User: The target is DNA mismatch repair protein MutT from Micrococcales.

Target sequence: MADQHPLAADVWVFSPGFESVLVVEHRWRGLVPPGGRVEEGETPREAASRELREETGLDLDLGERPAFAALRSYRSDWPVTLGLSYWAIAETEAALRPEPGQPARWVLIDDHWRTFHPDDARVMRRFVAELCARKETAR

Starting binder: MKKFKTKEEYKKDYREKLKKKFGVEKPKKIEGDIDYYNIEILGKNFSVEVNYYSKGFLIYTIIIIIDTGSEVSEKKKLKILKELDN

Backbone model:
Amino acid sequence: MADQHPLAADVWVFSPGFESVLVVEHRWRGLVPPGGRVEEGETPREAASRELREETGLDLDLGERPAFAALRSYRSDWPVTLGLSYWAIAETEAALRPEPGQPARWVLIDDHWRTFHPDDARVMRRFVAELCARKETAR
Amino acid sequence: MKKFKTKEEYKKDYREKLKKKFGVEKPKKIEGDIDYYNIEILGKNFSVEVNYYSKGFLIYTIIIIIDTGSEVSEKKKLKILKELDN
């Protein structure tokens, strides 16, 4: 049979100045970007868009390219998880329609916040720094 | 004998794997158990982080490819991750 790695997709939605990022308050995982498993018959980008809409009410263009990709292996007896993280920009004034019991809110990118994925905050901050550096050298 | 007794032995072996496979002599930067690289893959440069963990007998990694403006598709990123898993 074919290899079956669990595949997840999420979205880092930033305010226009990259001061804030949109998270959902997951019951067990803490503050995480909108996202979830990629279902049969959809691409990772489609899954990310669907989860973003379901969890926040936002319908944003995520483009064709993820911001980063991760391979996570937490236990030898669990499947390796592959993840793609997309990004988008939204105004902090945009109306949010979160799922009941899972608030969506903006957090400052530099604040400490708890997440299940141990490196998410640090990696996200590095992505922003690299993106800003590329803009400074763009023609 | 692919078992490693310490995280440091695993790090040394994995760094050598990256050097052989991608031509990167050493990490660009090291912060504790995080190696940072710039790696050229398929004609494009990527920022790659390798985070080493140990719990009990297990040594494992989380590998992250950061791409702020590359043309590399999601399919290629997944393929690269699978190559790095080895």
């Amino acid at each position: 049979m074919a290899d079956q790695h669990p595949l997840a997709a999420d979205v880092w939605v930033f305010s226009p100045g990259f001061e804030s990022v949109l998270v959902v308050e997951h019951r067990w995982r803490g503050l995480v970007p909108p996202g979830g498993r990629v279902e049969e018959g959809e691409t990772p980008r489609e899954a990310a868009s669907r989860e973003l809409r379901e969890e926040t009410g936002l319908d944003l263009d995520l483009g064709e390219r993820p911001a980063f990709a991760a391979l996570r292996s937490y236990r030898s007896d669990w499947p390796v998880t592959l993840g793609l993280s997309y990004w988008a920009i939204a105004e902090t004034e945009a109306a949010l329609r979160p799922e009941p019991g899972q608030p969506a809110r903006w957090v400052l990118i530099d604040d400490h916040w708890r997440t299940f994925h141990p490196d998410d905050a640090r990696v996200m901050r590095r992505f922003v720094a690299e993106l800003c550096a590329r803009k400074e050298t763009a023609r | 004998m692919k078992k490693f007794k310490t995280k440091e032995e695993y790090k040394k072996d994995y760094r050598e794997k990256l050097k052989k496979k991608f031509g990167v002599e050493k990490p660009k930067k090291i912060e504790g158990d995080i190696d940072y690289y710039n790696i050229e893959i398929l004609g494009k440069n990527f920022s790659v982080e390798v985070n080493y963990y140990s719990k009990g007998f297990l040594i494992y990694t989380i590998i992250i490819i950061i791409d702020t403006g590359s043309e590399v598709s999601e399919k290629k990123k997944l393929k690269i991750l699978k190559e790095l898993d080895n």

Advisor: All structures and outcomes here are computed predictions, not laboratory measurements.

User: The first step is Ser70Met, at a loop serine that grazes target Arg65. Is the variant a poorer binder than the start?

Advisor: No, it is predicted to be about equivalent, so the start remains the running best. Met70 lies against target Trp87 and Phe127, but contacts lost at Arg122 and Arg126 may offset that.

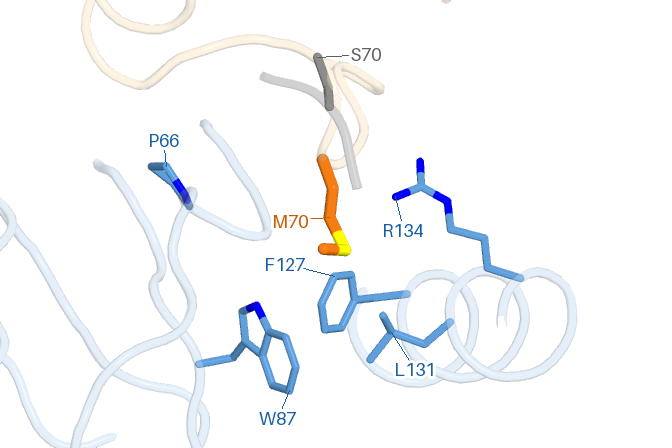
Ser70Met, with the old side chain gray, the new one orange, and target residues including Trp87 and Phe127 blue. The close-ups each come from a single predicted structure, whose polar contacts are dashed; only those that persist from model to model count as bonds in the text.

User: Binder loop residue Glu71 also brushes target Arg65. Would Glu71Asp bind better or worse?

Advisor: Neither; predicted binding is about the same, and the mutation is dropped. Asp71 forms a salt bridge with that arginine, perhaps too exposed to add much.

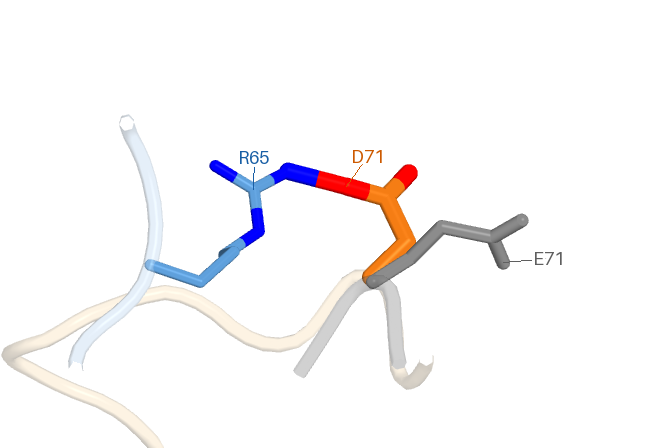
Glu71Asp beside target Arg65.

User: Tyr36Glu + Ser47Tyr + Leu81Phe changes two strand residues contacting target Arg126 and a helix leucine against target Ala69, Ala70, Leu71 and Leu82. Is the effect on affinity positive, negative or null?

Advisor: Strongly negative in the prediction. No reliable pose emerges, so contacts cannot explain the loss, and no single mutation can be blamed.

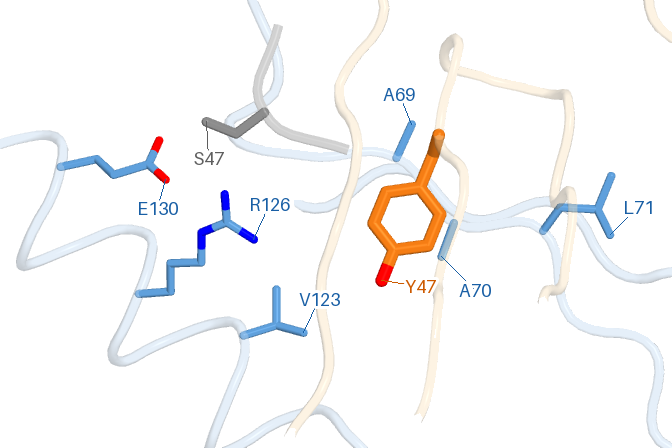
Ser47Tyr, with the variant laid onto the earlier pose, near target Val123, Arg126 and Glu130.

User: Binder Ile62, in strand 4, rests on target Arg72 and Tyr74. Hypothetically, would Ile62Val make binding worse or better?

Advisor: Better, as modelled, and it becomes the running best. Val62 contacts target Leu71 and makes the backbone hydrogen bond to it previously made by binder Ile63. This suggests that the strand slips by one residue into a more favorable pairing.

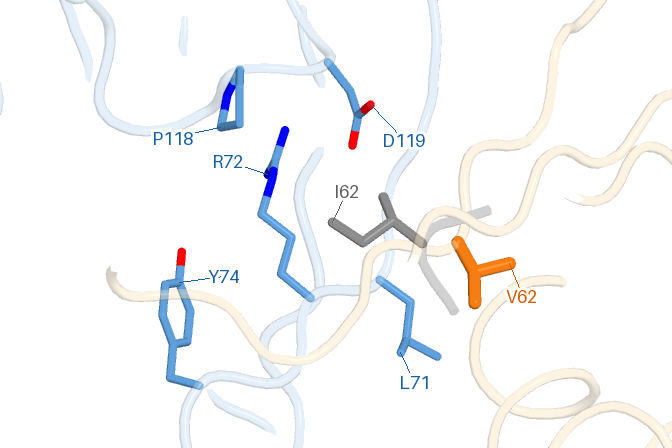
Ile62Val with target Leu71, Arg72 and Tyr74.

User: Binder Leu58 touches target Arg72 and Tyr74, while binder Ile59 and Ser70 make backbone hydrogen bonds to target Ser73 and Arg65, respectively. Does Leu58Met + Ile59Pro + Ser70Met bring stronger binding?

Advisor: No, predicted binding weakens. The pose shifts: Met58 only skims target Arg75, Pro59 meets target Ser76, and Met70 reaches target Trp87, Phe127 and Arg134. Backbone pairing with target Ser73 disappears, making proline a suspect, though this step does not isolate it.

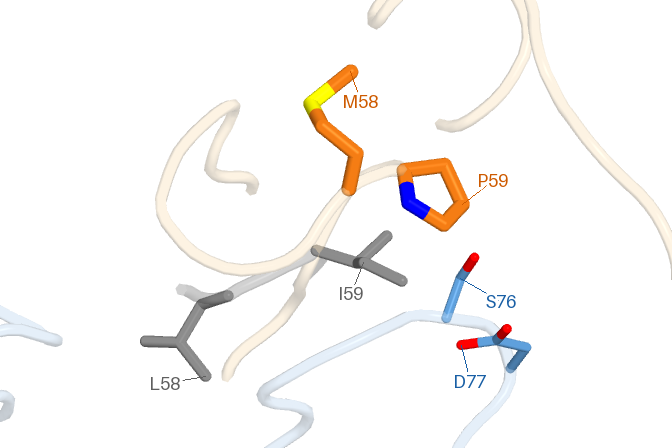
Leu58Met + Ile59Pro near target Ser76 and Asp77, with the old binder laid onto the new pose.

User: Binder Lys77, in helix 2, leans on target Pro66. Is Lys77Leu a poorer binder than the running best?

Advisor: No, it is predicted to be far better, and joins Ile62Val in the running best. Leu77 touches target Leu84 as well as Pro66. Leucine probably suits this nonpolar patch because it fills it without burying a charge.

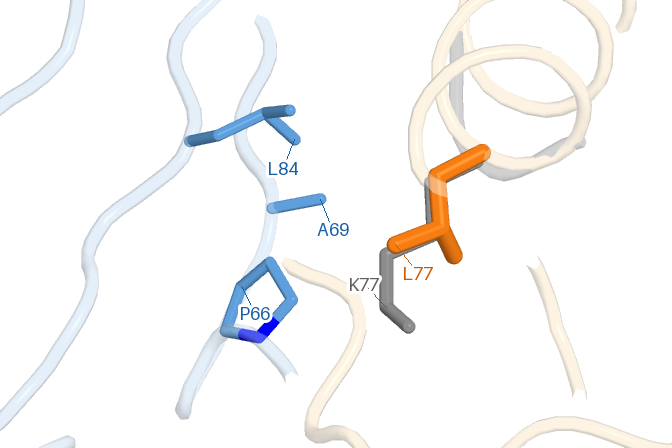
Lys77Leu with target Pro66, Ala69 and Leu84.

User: Binder loop residue Phe4 has no consistent target contact. Would Phe4Leu bind better or worse?

Advisor: About the same, by prediction, so Phe4 stays. Leucine makes no lasting contact either, which likely explains the indifference.

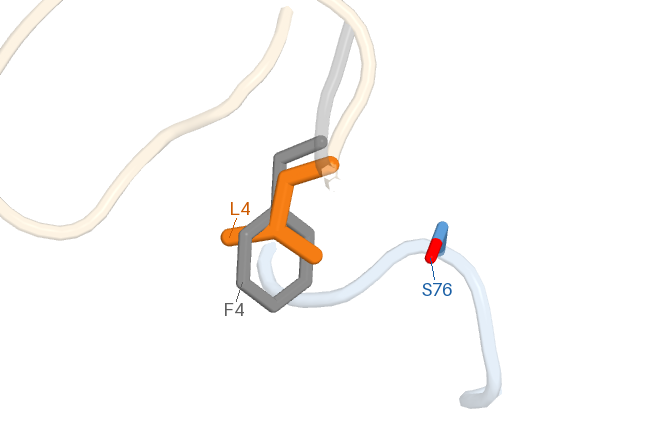
Phe4Leu with target Ser76.

User: Thr68Ala trims a loop residue lying against target Phe127 and Leu131. Is its effect positive, negative or null?

Advisor: Essentially null, as computed, and it is not kept. Ala68 only brushes target Arg65, Leu131 and Arg134, suggesting that threonine's packing contributes little.

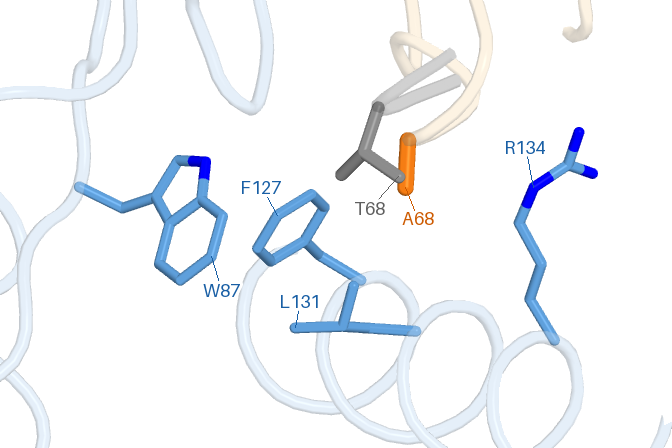
Thr68Ala near target Phe127, Leu131 and Arg134.

User: Binder Ile66, in strand 4, covers target Pro66, Ala67 and Phe68, pairing with the Ala67 backbone. Would Ile66Glu make binding worse or better?

Advisor: Worse, in the prediction. Glu66 trades those contacts for a salt bridge with target Arg126, which apparently cannot repay the lost packing and pairing.

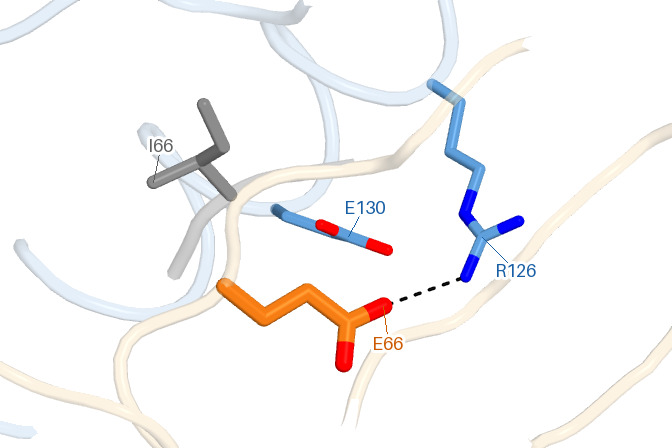
Ile66Glu near target Arg126 and Glu130, with the old binder laid onto the new pose.

User: Binder Ile59 pairs with target Ser73 and lies along Tyr74, Arg75 and Ser76. Does Ile59Pro alone strengthen binding?

Advisor: No, modelled binding weakens. Pro59 keeps only glancing contacts. Proline lacks an amide hydrogen and fits strands poorly, which may also account for the earlier loss in combination.

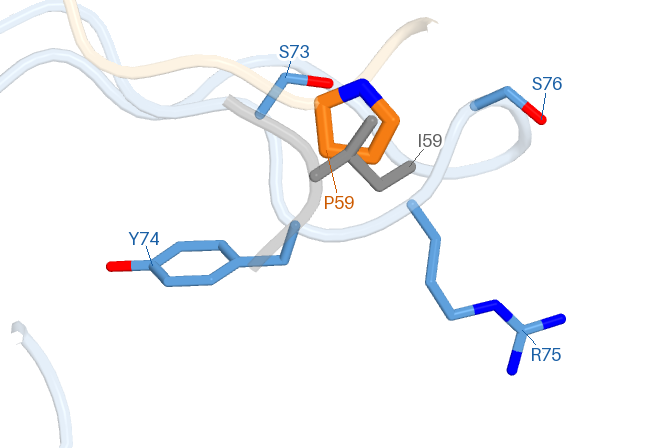
Ile59Pro alongside target Ser73 through Ser76.

User: Tyr53His + Phe57Tyr + Asp67Gln replaces, respectively, a hydrogen bond partner of target Asp119, a ring against target Phe116 and a salt bridge partner of target Arg134. Is this a poorer binder?

Advisor: No, it is predicted to be comparable, and the running best stands. His53 and Tyr57 make only faint contacts, and Gln67 nothing persistent. The original interactions may be dispensable, unless opposing effects cancel.

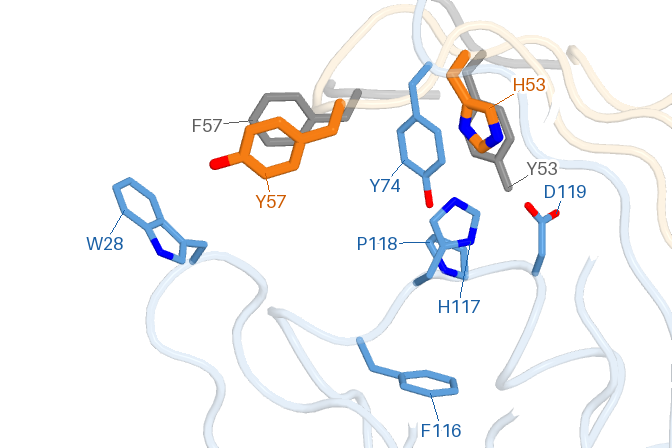
Tyr53His + Phe57Tyr near target Trp28, Phe116 and Asp119.

User: Binder Ile34 touches target Arg122, binder Tyr60 pairs with target Ser73, and binder Leu78 nestles among target Leu7, Leu82 and Leu84. Would Ile34Thr + Tyr60Trp + Leu78Asn bind better or worse?

Advisor: Far worse, as predicted. Thr34 loses contact, Trp60 touches target Ser73 without the backbone bond, and Asn78 retains only target Leu82. A polar amide among leucines is plausibly costly, but any of the three could contribute.

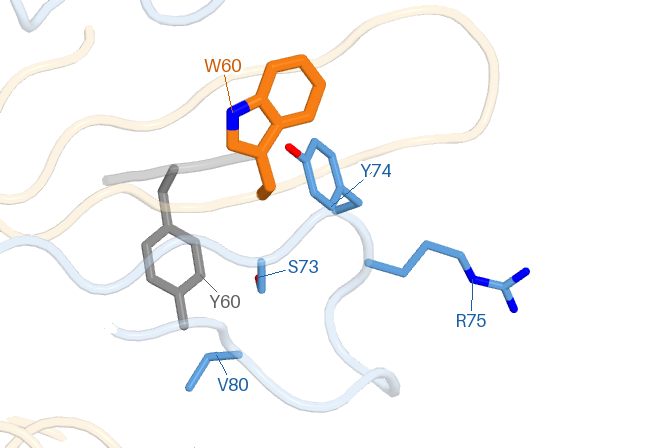
Tyr60Trp with target Ser73, Tyr74, Arg75 and Val80.

User: Binder Glu71 grazes target Arg65, binder Leu81 covers target Ala69 through Leu71 and Leu82, and binder Lys82 touches target Leu82 and forms a salt bridge with Asp3. Is the effect of Glu71Lys + Leu81Phe + Lys82Arg positive, negative or null?

Advisor: The computed effect is strongly negative. Lys71 sits against like-charged target Arg65, Phe81 keeps leucine's partners, and Arg82 disengages. Repulsion, crowding or the lost bridge could be responsible. Both variants carrying Leu81Phe fare far worse, but neither isolates it.

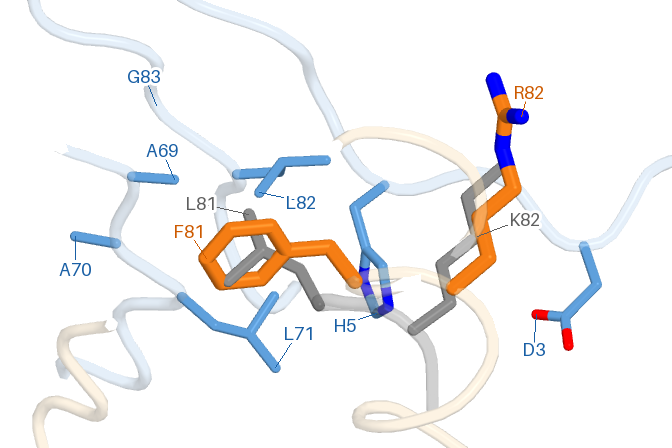
Leu81Phe + Lys82Arg near target Asp3, Ala69, Leu71 and Leu82.

User: Binder Val62 pairs with target Leu71, binder Thr68 touches target Phe127 and Leu131, and binder Ser70 bonds through its backbone to target Arg65. Does Val62Ile + Thr68Pro + Ser70Met bring stronger binding?

Advisor: Yes, stronger binding is predicted, making this the running best. Restored Ile62 keeps valine's pairing, Met70 keeps the backbone bond, and Pro68 adds target Glu130 to its contacts. Binder Tyr53, Ser54 and Gly56 gain backbone hydrogen bonds to target Arg75. Proline may stiffen its loop, but the credit cannot be divided.

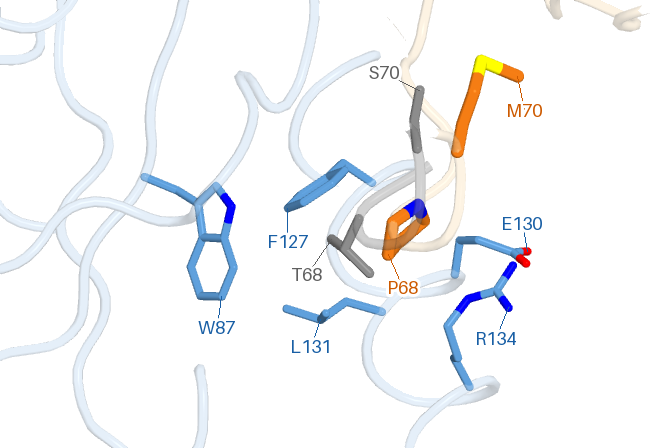
Thr68Pro + Ser70Met near target Trp87, Phe127, Glu130 and Leu131.

User: Binder Ile65, in strand 4, faces target Val123 and Arg126. Is Ile65Leu a poorer binder?

Advisor: No, about equivalent as modelled, so Ile65 stays. Leu65 meets target Arg126 and Phe127, seemingly an even exchange along that helix.

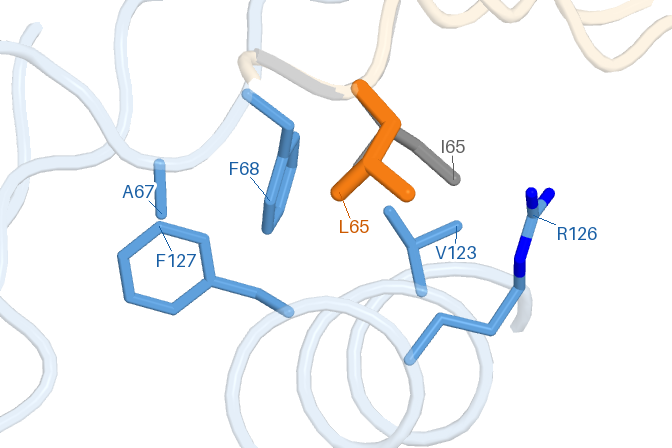
Ile65Leu with target Val123, Arg126 and Phe127.

User: Binder Ile66 still spans target Pro66 through Phe68. Would Ile66Phe bind better or worse than the running best?

Advisor: Worse, by prediction. Phe66 touches target Pro66 and Ala67 but loses Phe68 and the backbone bond. As glutamate also loses that bond, the site seems to prefer a compact, branched hydrophobe.

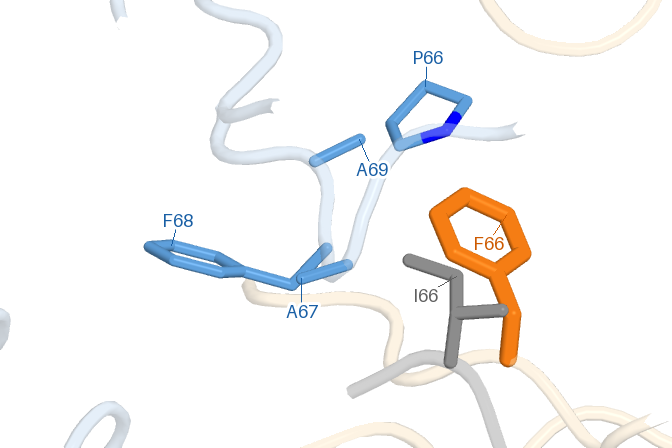
Ile66Phe alongside target Pro66 through Ala69.

User: Which design is best overall, and what does this target want?

Advisor: The best carries Thr68Pro + Ser70Met + Lys77Leu, with isoleucine back at position 62, and is predicted to bind far better than the start.

Final binder: MKKFKTKEEYKKDYREKLKKKFGVEKPKKIEGDIDYYNIEILGKNFSVEVNYYSKGFLIYTIIIIIDPGMEVSEKKLLKILKELDN

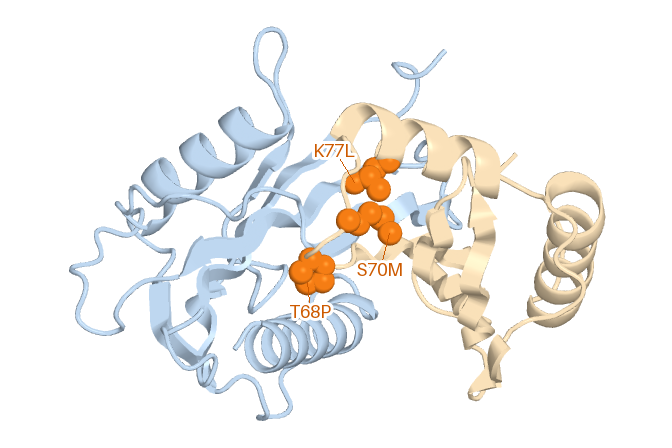
The final complex, with the target pale blue, the binder pale orange and side chains differing from the start as orange spheres.

The predictions favor a binder strand, residues 59 to 66, whose backbone pairs with target Ser73, Leu71, Ala69 and Ala67. Isoleucine suits binder positions 59 and 66, while 62 can pair as valine or isoleucine and 65 accepts isoleucine or leucine.

They also favor leucines at binder helix positions 77, 78 and 81, covering the nonpolar target surface around Pro66, Leu71, Leu82 and Leu84, with the clearest evidence at 77. Binder Pro68 and Met70 are supported only in combination with the return of Ile62.

They disfavor proline at binder position 59, glutamate or phenylalanine at 66, and lysine at 77. Asparagine at 78 and phenylalanine at 81 are suspect, though only from combined mutations. New salt bridges alone bring no predicted gain, so intact strand pairing and well-fitted nonpolar side chains come first.